User: My starting design is a 63-residue minibinder against a polymerase nucleotidyl transferase domain-containing protein from Hyphomicrobiales. How does it sit?

Target: MRRLAEKQRAQVPVEIQPLIDAIKVRLNPESIWLFGSRARGDNRPDSDWDILVALPDDAKPELLDPLVAWTIKNEIGIPATILSTTSSDLAASWNSKNTIAYDVARGGRRLDV

Starting design: NILSIEEAVDIFYEIALSIILNEEIGKKLAKEAIEKLGFSPEEYEEIKEKVRERIKERHPEYL

The predicted pose of the binder on its target:
Amino acid sequence: MRRLAEKQRAQVPVEIQPLIDAIKVRLNPESIWLFGSRARGDNRPDSDWDILVALPDDAKPELLDPLVAWTIKNEIGIPATILSTTSSDLAASWNSKNTIAYDVARGGRRLDV
Amino acid sequence: NILSIEEAVDIFYEIALSIILNEEIGKKLAKEAIEKLGFSPEEYEEIKEKVRERIKERHPEYL
């Protein structure tokens, strides 16, 4: 049986590639995840993009400020929700029901390289 | 105050989700944003209401 294997590049929607590129440059993350309705495929055409960014644990705390993430999306002009956390914090909640980390673990798609 | 109410709703919506992700960190971010942005109490009530509506629309599972 032939099966279409998902590839990381094929899973990055063209519409948000400029935003993902900017996140890489400005935040230097360890991982970037798509979650929510767009990751599940049950979104409406006008649904927001839910993105979680996991920074290195030794990243400067200022990079976790939501104003930083908001500035990035505003400069790019793409409607998105960008949450920043650390890799350790994401891992700690990975199996904890009723957390965003659990939703990412179960239905998220990795967007970075 | 340099942000519109609509821009502030975007930021506080992300903070609300950050509280769901990690309550201690998210609440610290909320306190810092309130101190930095300086909206009136009436404006913060409007922002909070719009944030709640957005969560209900996009992520009702977190309510």
């Amino acid at each position: 049986m032939r099966r279409l294997a998902e590839k990381q590049r094929a899973q990055v929607p063209v519409e948000i590639q400029p935003l993902i590129d900017a996140i890489k440059v400005r935040l230097n993350p360890e991982s970037i995840w798509l979650f929510g309705s767009r990751a599940r495929g049950d979104n409406r055409p006008d649904s927001d993009w839910d993105i979680l960014v996991a920074l290195p644990d030794d990243a400067k705390p200022e990079l976790l400020d939501p104003l930083v993430a908001w500035t990035i999306k505003n400069e790019i002009g793409i409607p998105a929700t960008i949450l920043s956390t650390t890799s350790s914090d994401l891992a700690a909640s990975w199996n904890s029901k009723n957390t965003i980390a659990y939703d990412v673990a179960r239905g998220g798609r990795r967007l970075d390289v | 105050n340099i942000l519109s109410i609509e821009e502030a709703v975007d930021i506080f919506y992300e903070i609300a989700l950050s509280i769901i992700l990690n309550e201690e960190i998210g609440k610290k971010l909320a306190k810092e944003a309130i101190e930095k942005l300086g909206f009136s109490p009436e404006e913060y009530e409007e922002i909070k209401e719009k944030v709640r509506e957005r969560i209900k629309e996009r992520h009702p599972e977190y309510l």

Reply: The binder's first helix runs from target Trp70 and Pro66 past Leu83 to Ile100. Its second helix meets target Asp65 and Pro66, while its third helix and tail approach target Asp48, Asp50 and Asp103. All structures and outcomes here are computed predictions, not laboratory measurements. Edits are always on the binder, and contact partners are on the target.

User: What do Glu14Gln and Glu61Gln do?

Reply: Glu14 makes a salt bridge with Lys73 and a hydrogen bond to the Ile82 backbone; Glu61 lies near the similarly negative Asp103. This design ranks far higher and becomes the working design. Gln14 hydrogen-bonds to the Pro66 and Ile82 backbones and rests on Trp70, Gln61 hydrogen-bonds to Asp103, and binder Leu21 gains a backbone hydrogen bond to Ser93. Neutral amides may ease both charge burial and repulsion, though neither edit is isolated.

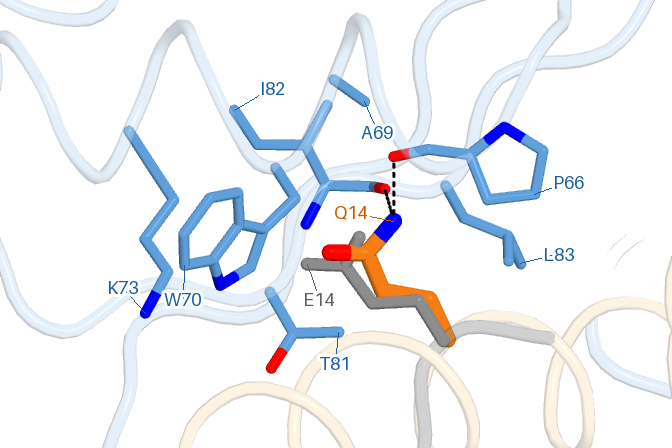
Glu14Gln, with the old side chain gray, the new one orange, and target residues including Pro66, Trp70, Lys73 and Ile82 blue. Only one of the repeated predictions is pictured each time, with dashes for its possible hydrogen bonds; some don't hold up in repeat predictions, and the text doesn't count them.

User: What about Asp10His with Ile15Val?

Reply: Asp10 packs against Trp70, hydrogen-bonds to it and pairs with Lys73; Ile15 touches Pro66. The design ranks lower than the working design. His10 contacts Trp70, Lys73, Thr81 and the Ala80 backbone, and Val15 keeps Pro66. The added packing may not repay the lost salt bridge.

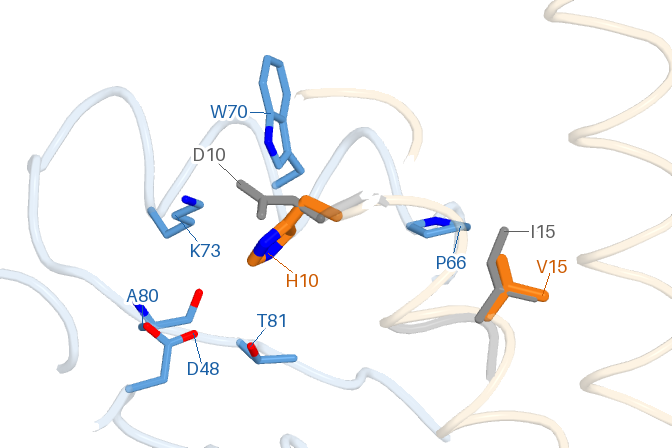
Asp10His and Ile15Val, with target Pro66, Trp70, Lys73, Ala80 and Thr81.

User: And Glu7Gly with Leu17Ala?

Reply: Glu7 lies against Trp70, and Leu17 against Leu83 and Ile100. This pair ranks far lower. No reliable binding pose emerges, so contacts cannot explain it, but glycine may loosen the helix while alanine removes hydrophobic bulk.

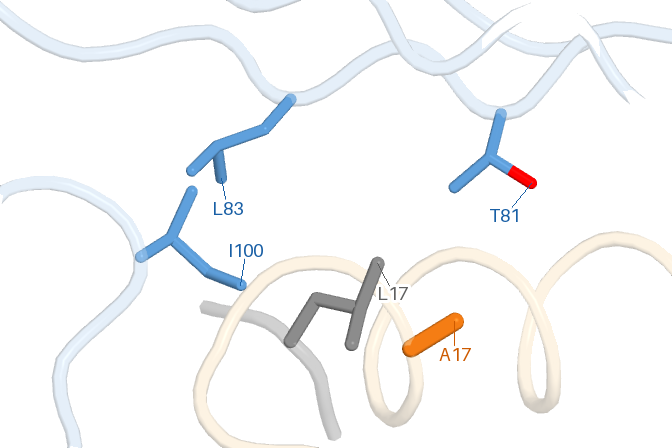
Leu17Ala, with target Thr81, Leu83 and Ile100.

User: How do Leu17Ile and Gln61Asn fare?

Reply: Leu17 touches Leu83 and Ile100, and Gln61 hydrogen-bonds to Asp103. The result ranks far lower. Ile17 keeps both partners, but Asn61 has no lasting contact. The shorter amide may fall short of Asp103, and isoleucine's branching may fit less well.

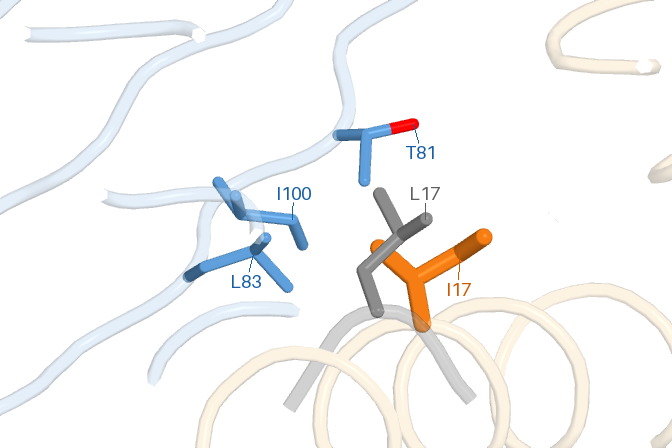
Leu17Ile beside target Thr81, Leu83 and Ile100.

User: What happens with Ala33Ile and Arg58Lys?

Reply: Ala33 has no regular partner, while Arg58 both packs and pairs charges with Asp48. Together the edits rank far lower. Ile33 reaches Leu67, and Lys58 keeps only the salt bridge. Binder Ile20 loses Thr99 and binder Leu21 its Ser93 bond, suggesting a shift in how the binder sits.

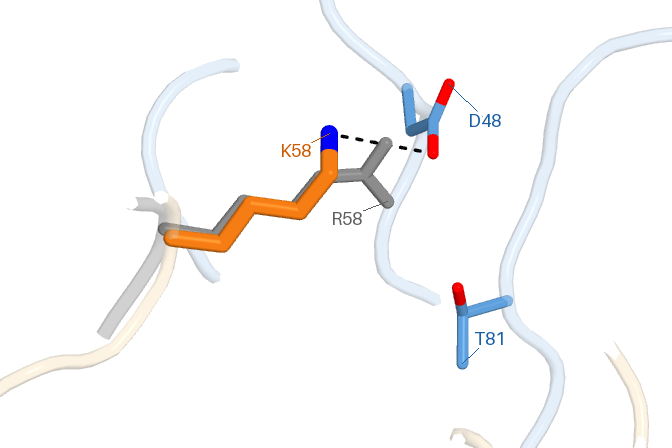
Arg58Lys, with target Asp48 and Thr81.

User: Suppose the edits are Asp10Val and Lys36Asn.

Reply: Asp10 engages Trp70 and Lys73, and Lys36 forms a salt bridge with Asp65. That design ranks far lower. Its placement is uncertain, so I can only infer that removing both charged partners is costly.

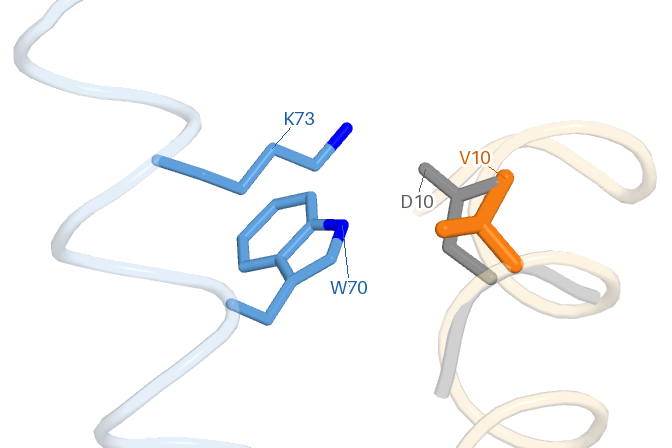
Asp10Val, with target Trp70 and Lys73.

User: What of Ile11Asn and Lys36His?

Reply: Ile11 nestles against Leu67 and Trp70, and Lys36 pairs with Asp65. These edits rank far lower. Asn11 keeps only Trp70, and His36 finds no stable partner. A polar amide probably suits this hydrophobic patch poorly, and the mostly neutral histidine is a weak substitute for lysine.

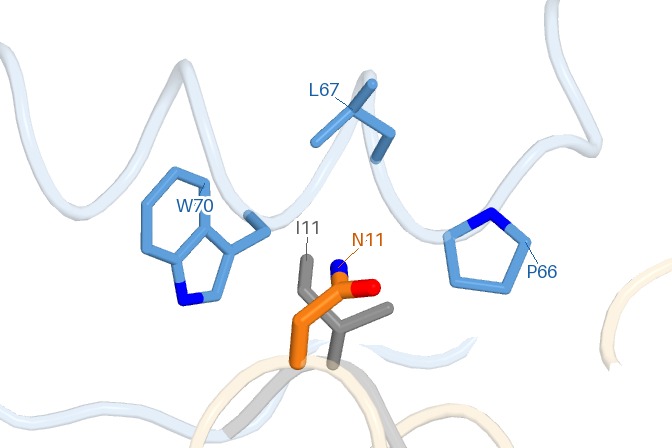
Ile11Asn near target Pro66, Leu67 and Trp70.

User: How about Ile15Val with Leu17Phe?

Reply: Ile15 meets Pro66, and Leu17 meets Leu83 and Ile100. The combination ranks lower. Both replacements keep those partners, but binder Ile20 loses Thr99, and binder Leu21 loses Ile100 and Ser93. The larger ring may displace that end of the helix.

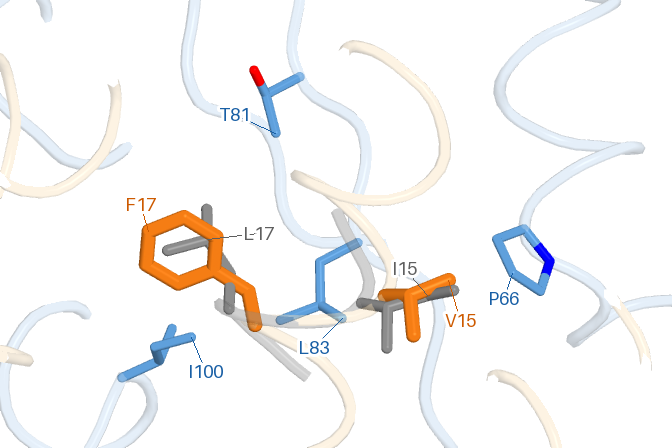
Leu17Phe and Ile15Val, with target Pro66, Leu83 and Ile100.

User: And Glu7Gln with Ile11Leu?

Reply: Both original residues lean on Trp70, and Ile11 also touches Leu67. This variant ranks far lower. Leu11 retains both partners, but Gln7 only grazes Trp70, and binder Asp10 stops packing against it. Even conservative edits seem able to unsettle the fit around this ring.

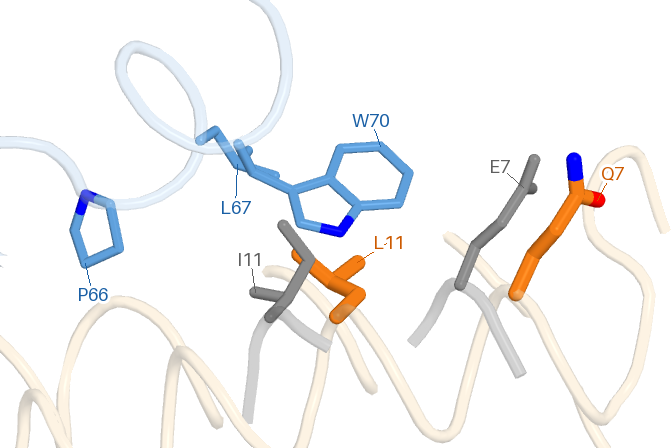
Ile11Leu and Glu7Gln, with target Pro66, Leu67 and Trp70.

User: Where do Leu21Tyr and His59Asn land?

Reply: Leu21 sits among Leu52, Thr85, Ile100 and Ala101; His59 touches Phe35 and hydrogen-bonds to Asp50. The design ranks far lower. Tyr21 adds packing with Leu90 and hydrogen bonds to Thr85 and the Leu90 backbone, while Asn59 disengages. Losing Phe35 may outweigh those gains, or tyrosine may crowd its site.

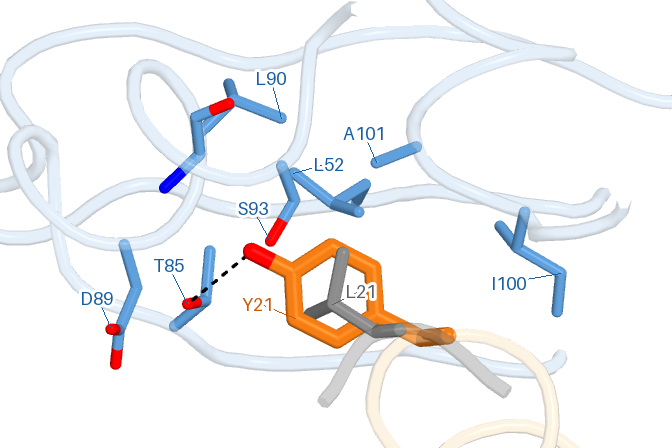
Leu21Tyr among target Leu52, Thr85, Leu90, Ile100 and Ala101.

User: What do Asp10His and Arg58Pro give?

Reply: Asp10 holds Trp70 and Lys73, and Arg58 pairs with Asp48. The result ranks far lower, with no dependable pose. Proline probably disrupts the third helix, on top of both charges being removed.

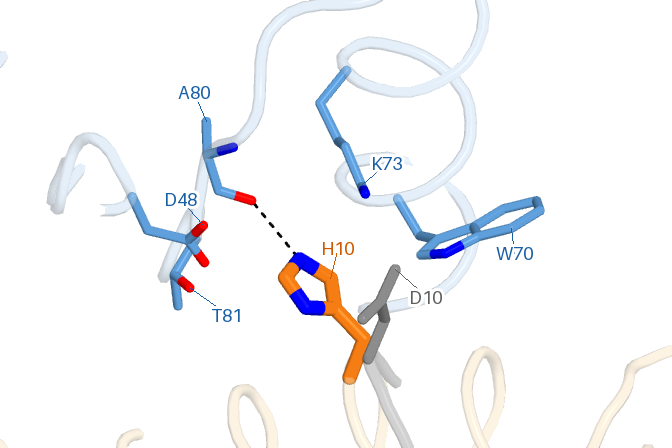
Asp10His, with target Trp70, Lys73, Ala80 and Thr81.

User: What about Ile20Leu and Glu57Val?

Reply: Ile20 rests on Thr99 and Ile100, while Glu57 has no consistent contact. This design ranks lower. Leu20 packs against Ile100 and their backbones hydrogen-bond, but it leaves Thr99; Val57 stays unengaged. The altered packing or valine's weaker helix preference could be responsible.

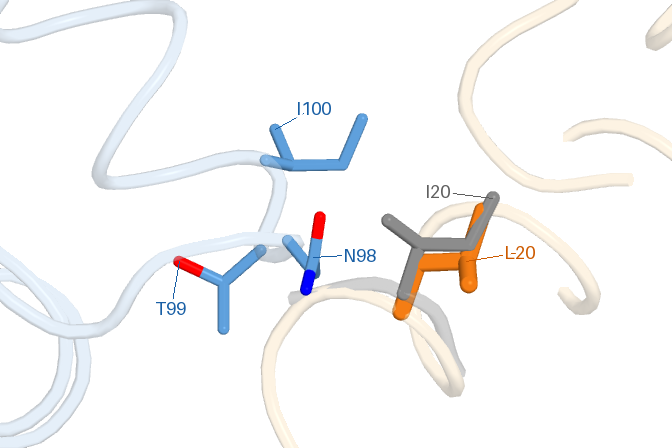
Ile20Leu beside target Asn98, Thr99 and Ile100.

User: How do Asp10Ser and Leu17Met compare?

Reply: Asp10 contacts Trp70 and Lys73, and Leu17 contacts Leu83 and Ile100. The pair ranks lower. Ser10 hydrogen-bonds to both partners without a salt bridge, Met17 trades Ile100 for Thr81, and binder Glu7 leaves Trp70. A neutral hydrogen bond may not replace the charge pair.

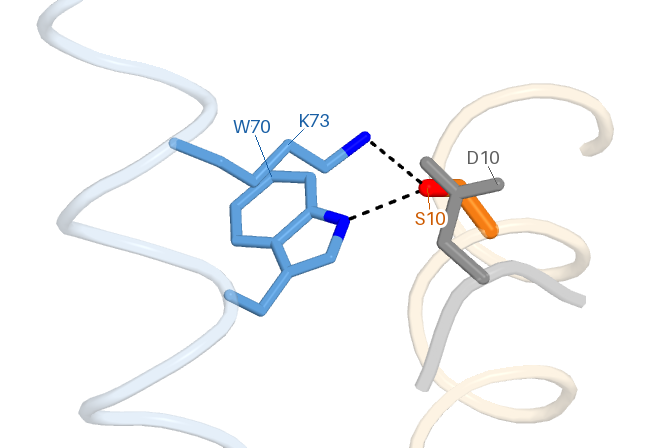
Asp10Ser, with target Trp70 and Lys73.

User: And Leu3Met with Gln14Ile?

Reply: Leu3 and Gln14 both touch Trp70, and Gln14 hydrogen-bonds to the Pro66 and Ile82 backbones. This one ranks higher and becomes the working design. Ile14 packs against Pro66 and Trp70, whereas Met3 merely brushes Leu67. Nonpolar packing may suit position 14 better than hydrogen bonding, though the edits come together.

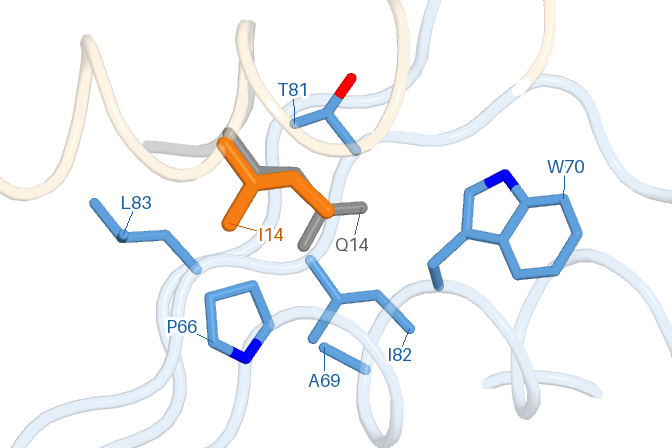
Gln14Ile among target Pro66, Ala69, Trp70 and Ile82.

User: What follows from Met3Leu and His59Met?

Reply: Met3 hardly reaches Leu67, and His59 contacts Phe35 and Asp50. The design ranks higher, so both edits enter the working design. Leu3 returns to Trp70, and Met59 keeps Phe35 without the Asp50 hydrogen bond; binder Leu17 loses Ile100. Restored tryptophan packing, a nonpolar neighbor for Phe35, or both may help.

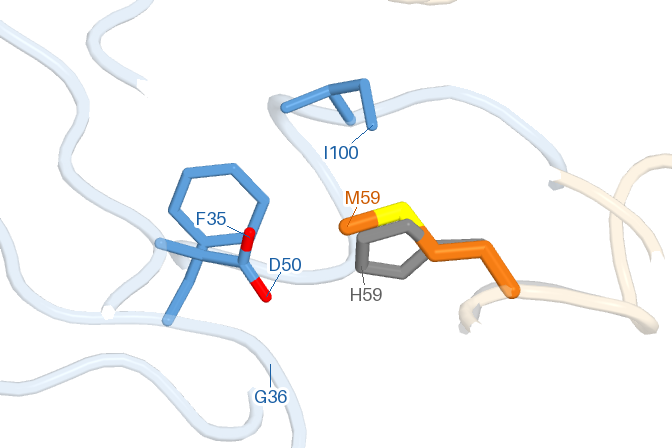
His59Met, with target Phe35, Asp50 and Ile100.

User: How about Asn22His and Leu29Val?

Reply: Asn22 skims Asp89, and Leu29 covers Pro66 from the second helix. Against the new working design, this ranks far lower. His22 packs against Asp89 and Val29 still meets Pro66, so the contacts leave the drop unexplained.

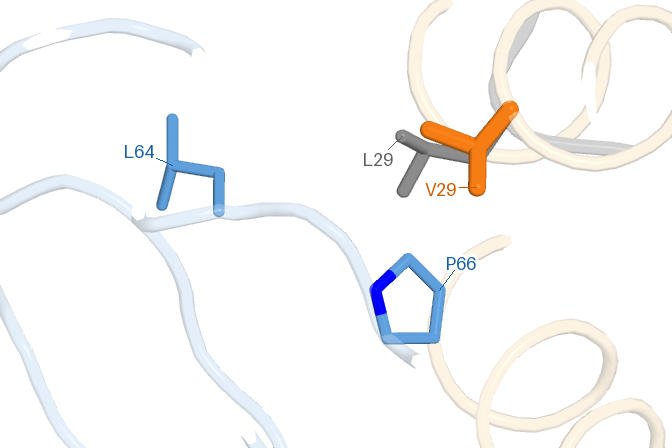
Leu29Val near target Leu64 and Pro66.

User: What do Ile14Met and Ile20Tyr do?

Reply: Ile14 lies on Pro66 and Trp70, and Ile20 on Thr99 and Ile100. The edited design ranks lower. Met14 touches Ala69, Trp70 and Ile82 but leaves Pro66, while Tyr20 makes only a backbone hydrogen bond with Ile100. Compact isoleucine may fit both sites more closely.

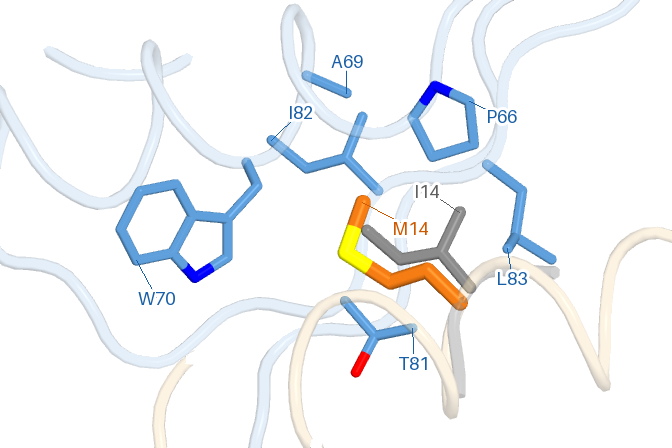
Ile14Met, with target Pro66, Ala69, Trp70 and Ile82.

User: And Tyr13Thr with Ile20Met?

Reply: Tyr13 leans on Thr81, and Ile20 on Thr99 and Ile100. These edits rank far lower. Thr13 has no persistent contact, and Met20 packs and backbone-bonds with Ile100 but loses Thr99. Threonine is probably too short to replace the ring, although either edit could contribute.

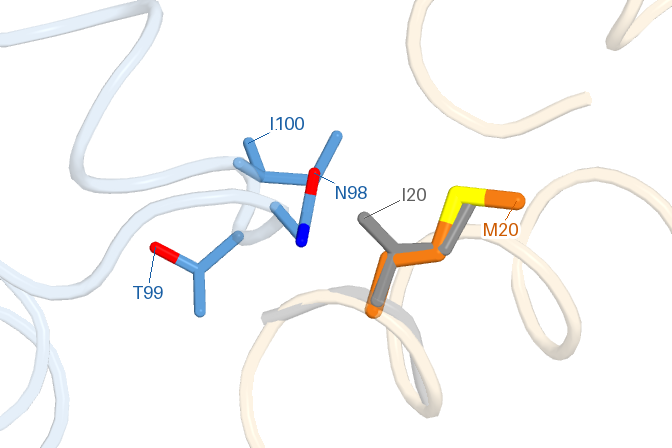
Ile20Met beside target Asn98, Thr99 and Ile100.

User: How do Leu21Val and Glu57Val fare?

Reply: Leu21 touches Thr85, Ile100 and Ala101, with a backbone bond to Ser93; Glu57 has no regular partner. The design ranks lower. Val21 keeps all but Ala101, and Val57 remains unengaged. Binder Asp10 also loses its salt bridge and binder Leu29 leaves Pro66, so the smaller side chain may shift the whole binder.

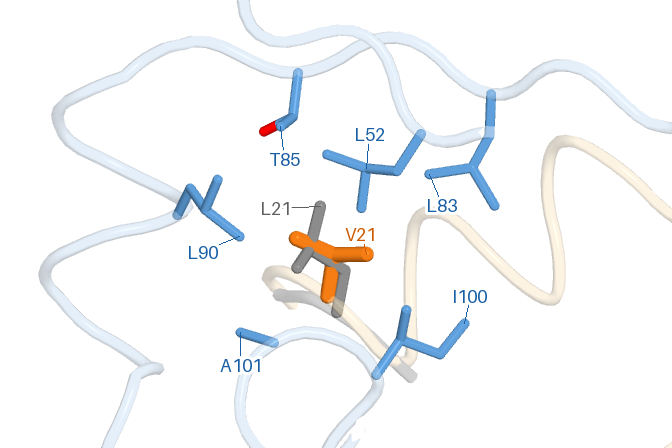
Leu21Val among target Thr85, Ile100 and Ala101.

User: Which design ranks highest overall, and what does this target want?

Reply: The working design carrying Glu14Ile, His59Met and Glu61Gln, with Leu3 restored, ranks far higher than the start and has a confidently predicted interface.

Final design: NILSIEEAVDIFYIIALSIILNEEIGKKLAKEAIEKLGFSPEEYEEIKEKVRERIKERMPQYL

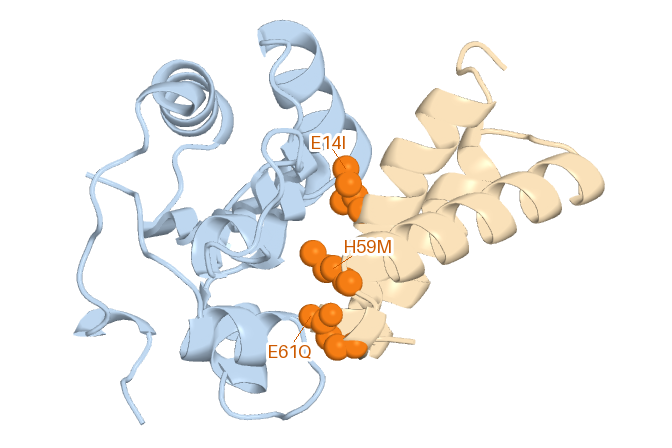
The final complex, with the target pale blue, the binder pale orange and side chains that differ from the start as orange spheres.

Because the edits come in pairs, individual preferences are inferences. The predictions favor a largely hydrophobic face on the binder's first helix. Binder Leu3, Glu7, Ile11 and Ile14 surround target Trp70, and binder Ile14, Ile15 and Leu29 cover target Pro66. Further along, they favor binder Tyr13 on target Thr81, and the aliphatic binder residues Leu17, Ile20 and Leu21 across target Leu83, Thr85 and Ile100.

Around that core, they favor complementary charges: binder Asp10, Lys36 and Arg58 opposite target Lys73, Asp65 and Asp48, respectively. In the binder's tail, they favor Met59 against target Phe35, neutral Gln61, and the unedited Tyr62 resting on target Asn98 to Ile100.

For predicted binding, the things to avoid are acidic side chains at binder positions 14 and 61, loss of those peripheral salt bridges, glycine or proline within the helices, and changes of size or branching at positions 11, 17, 20 and 21.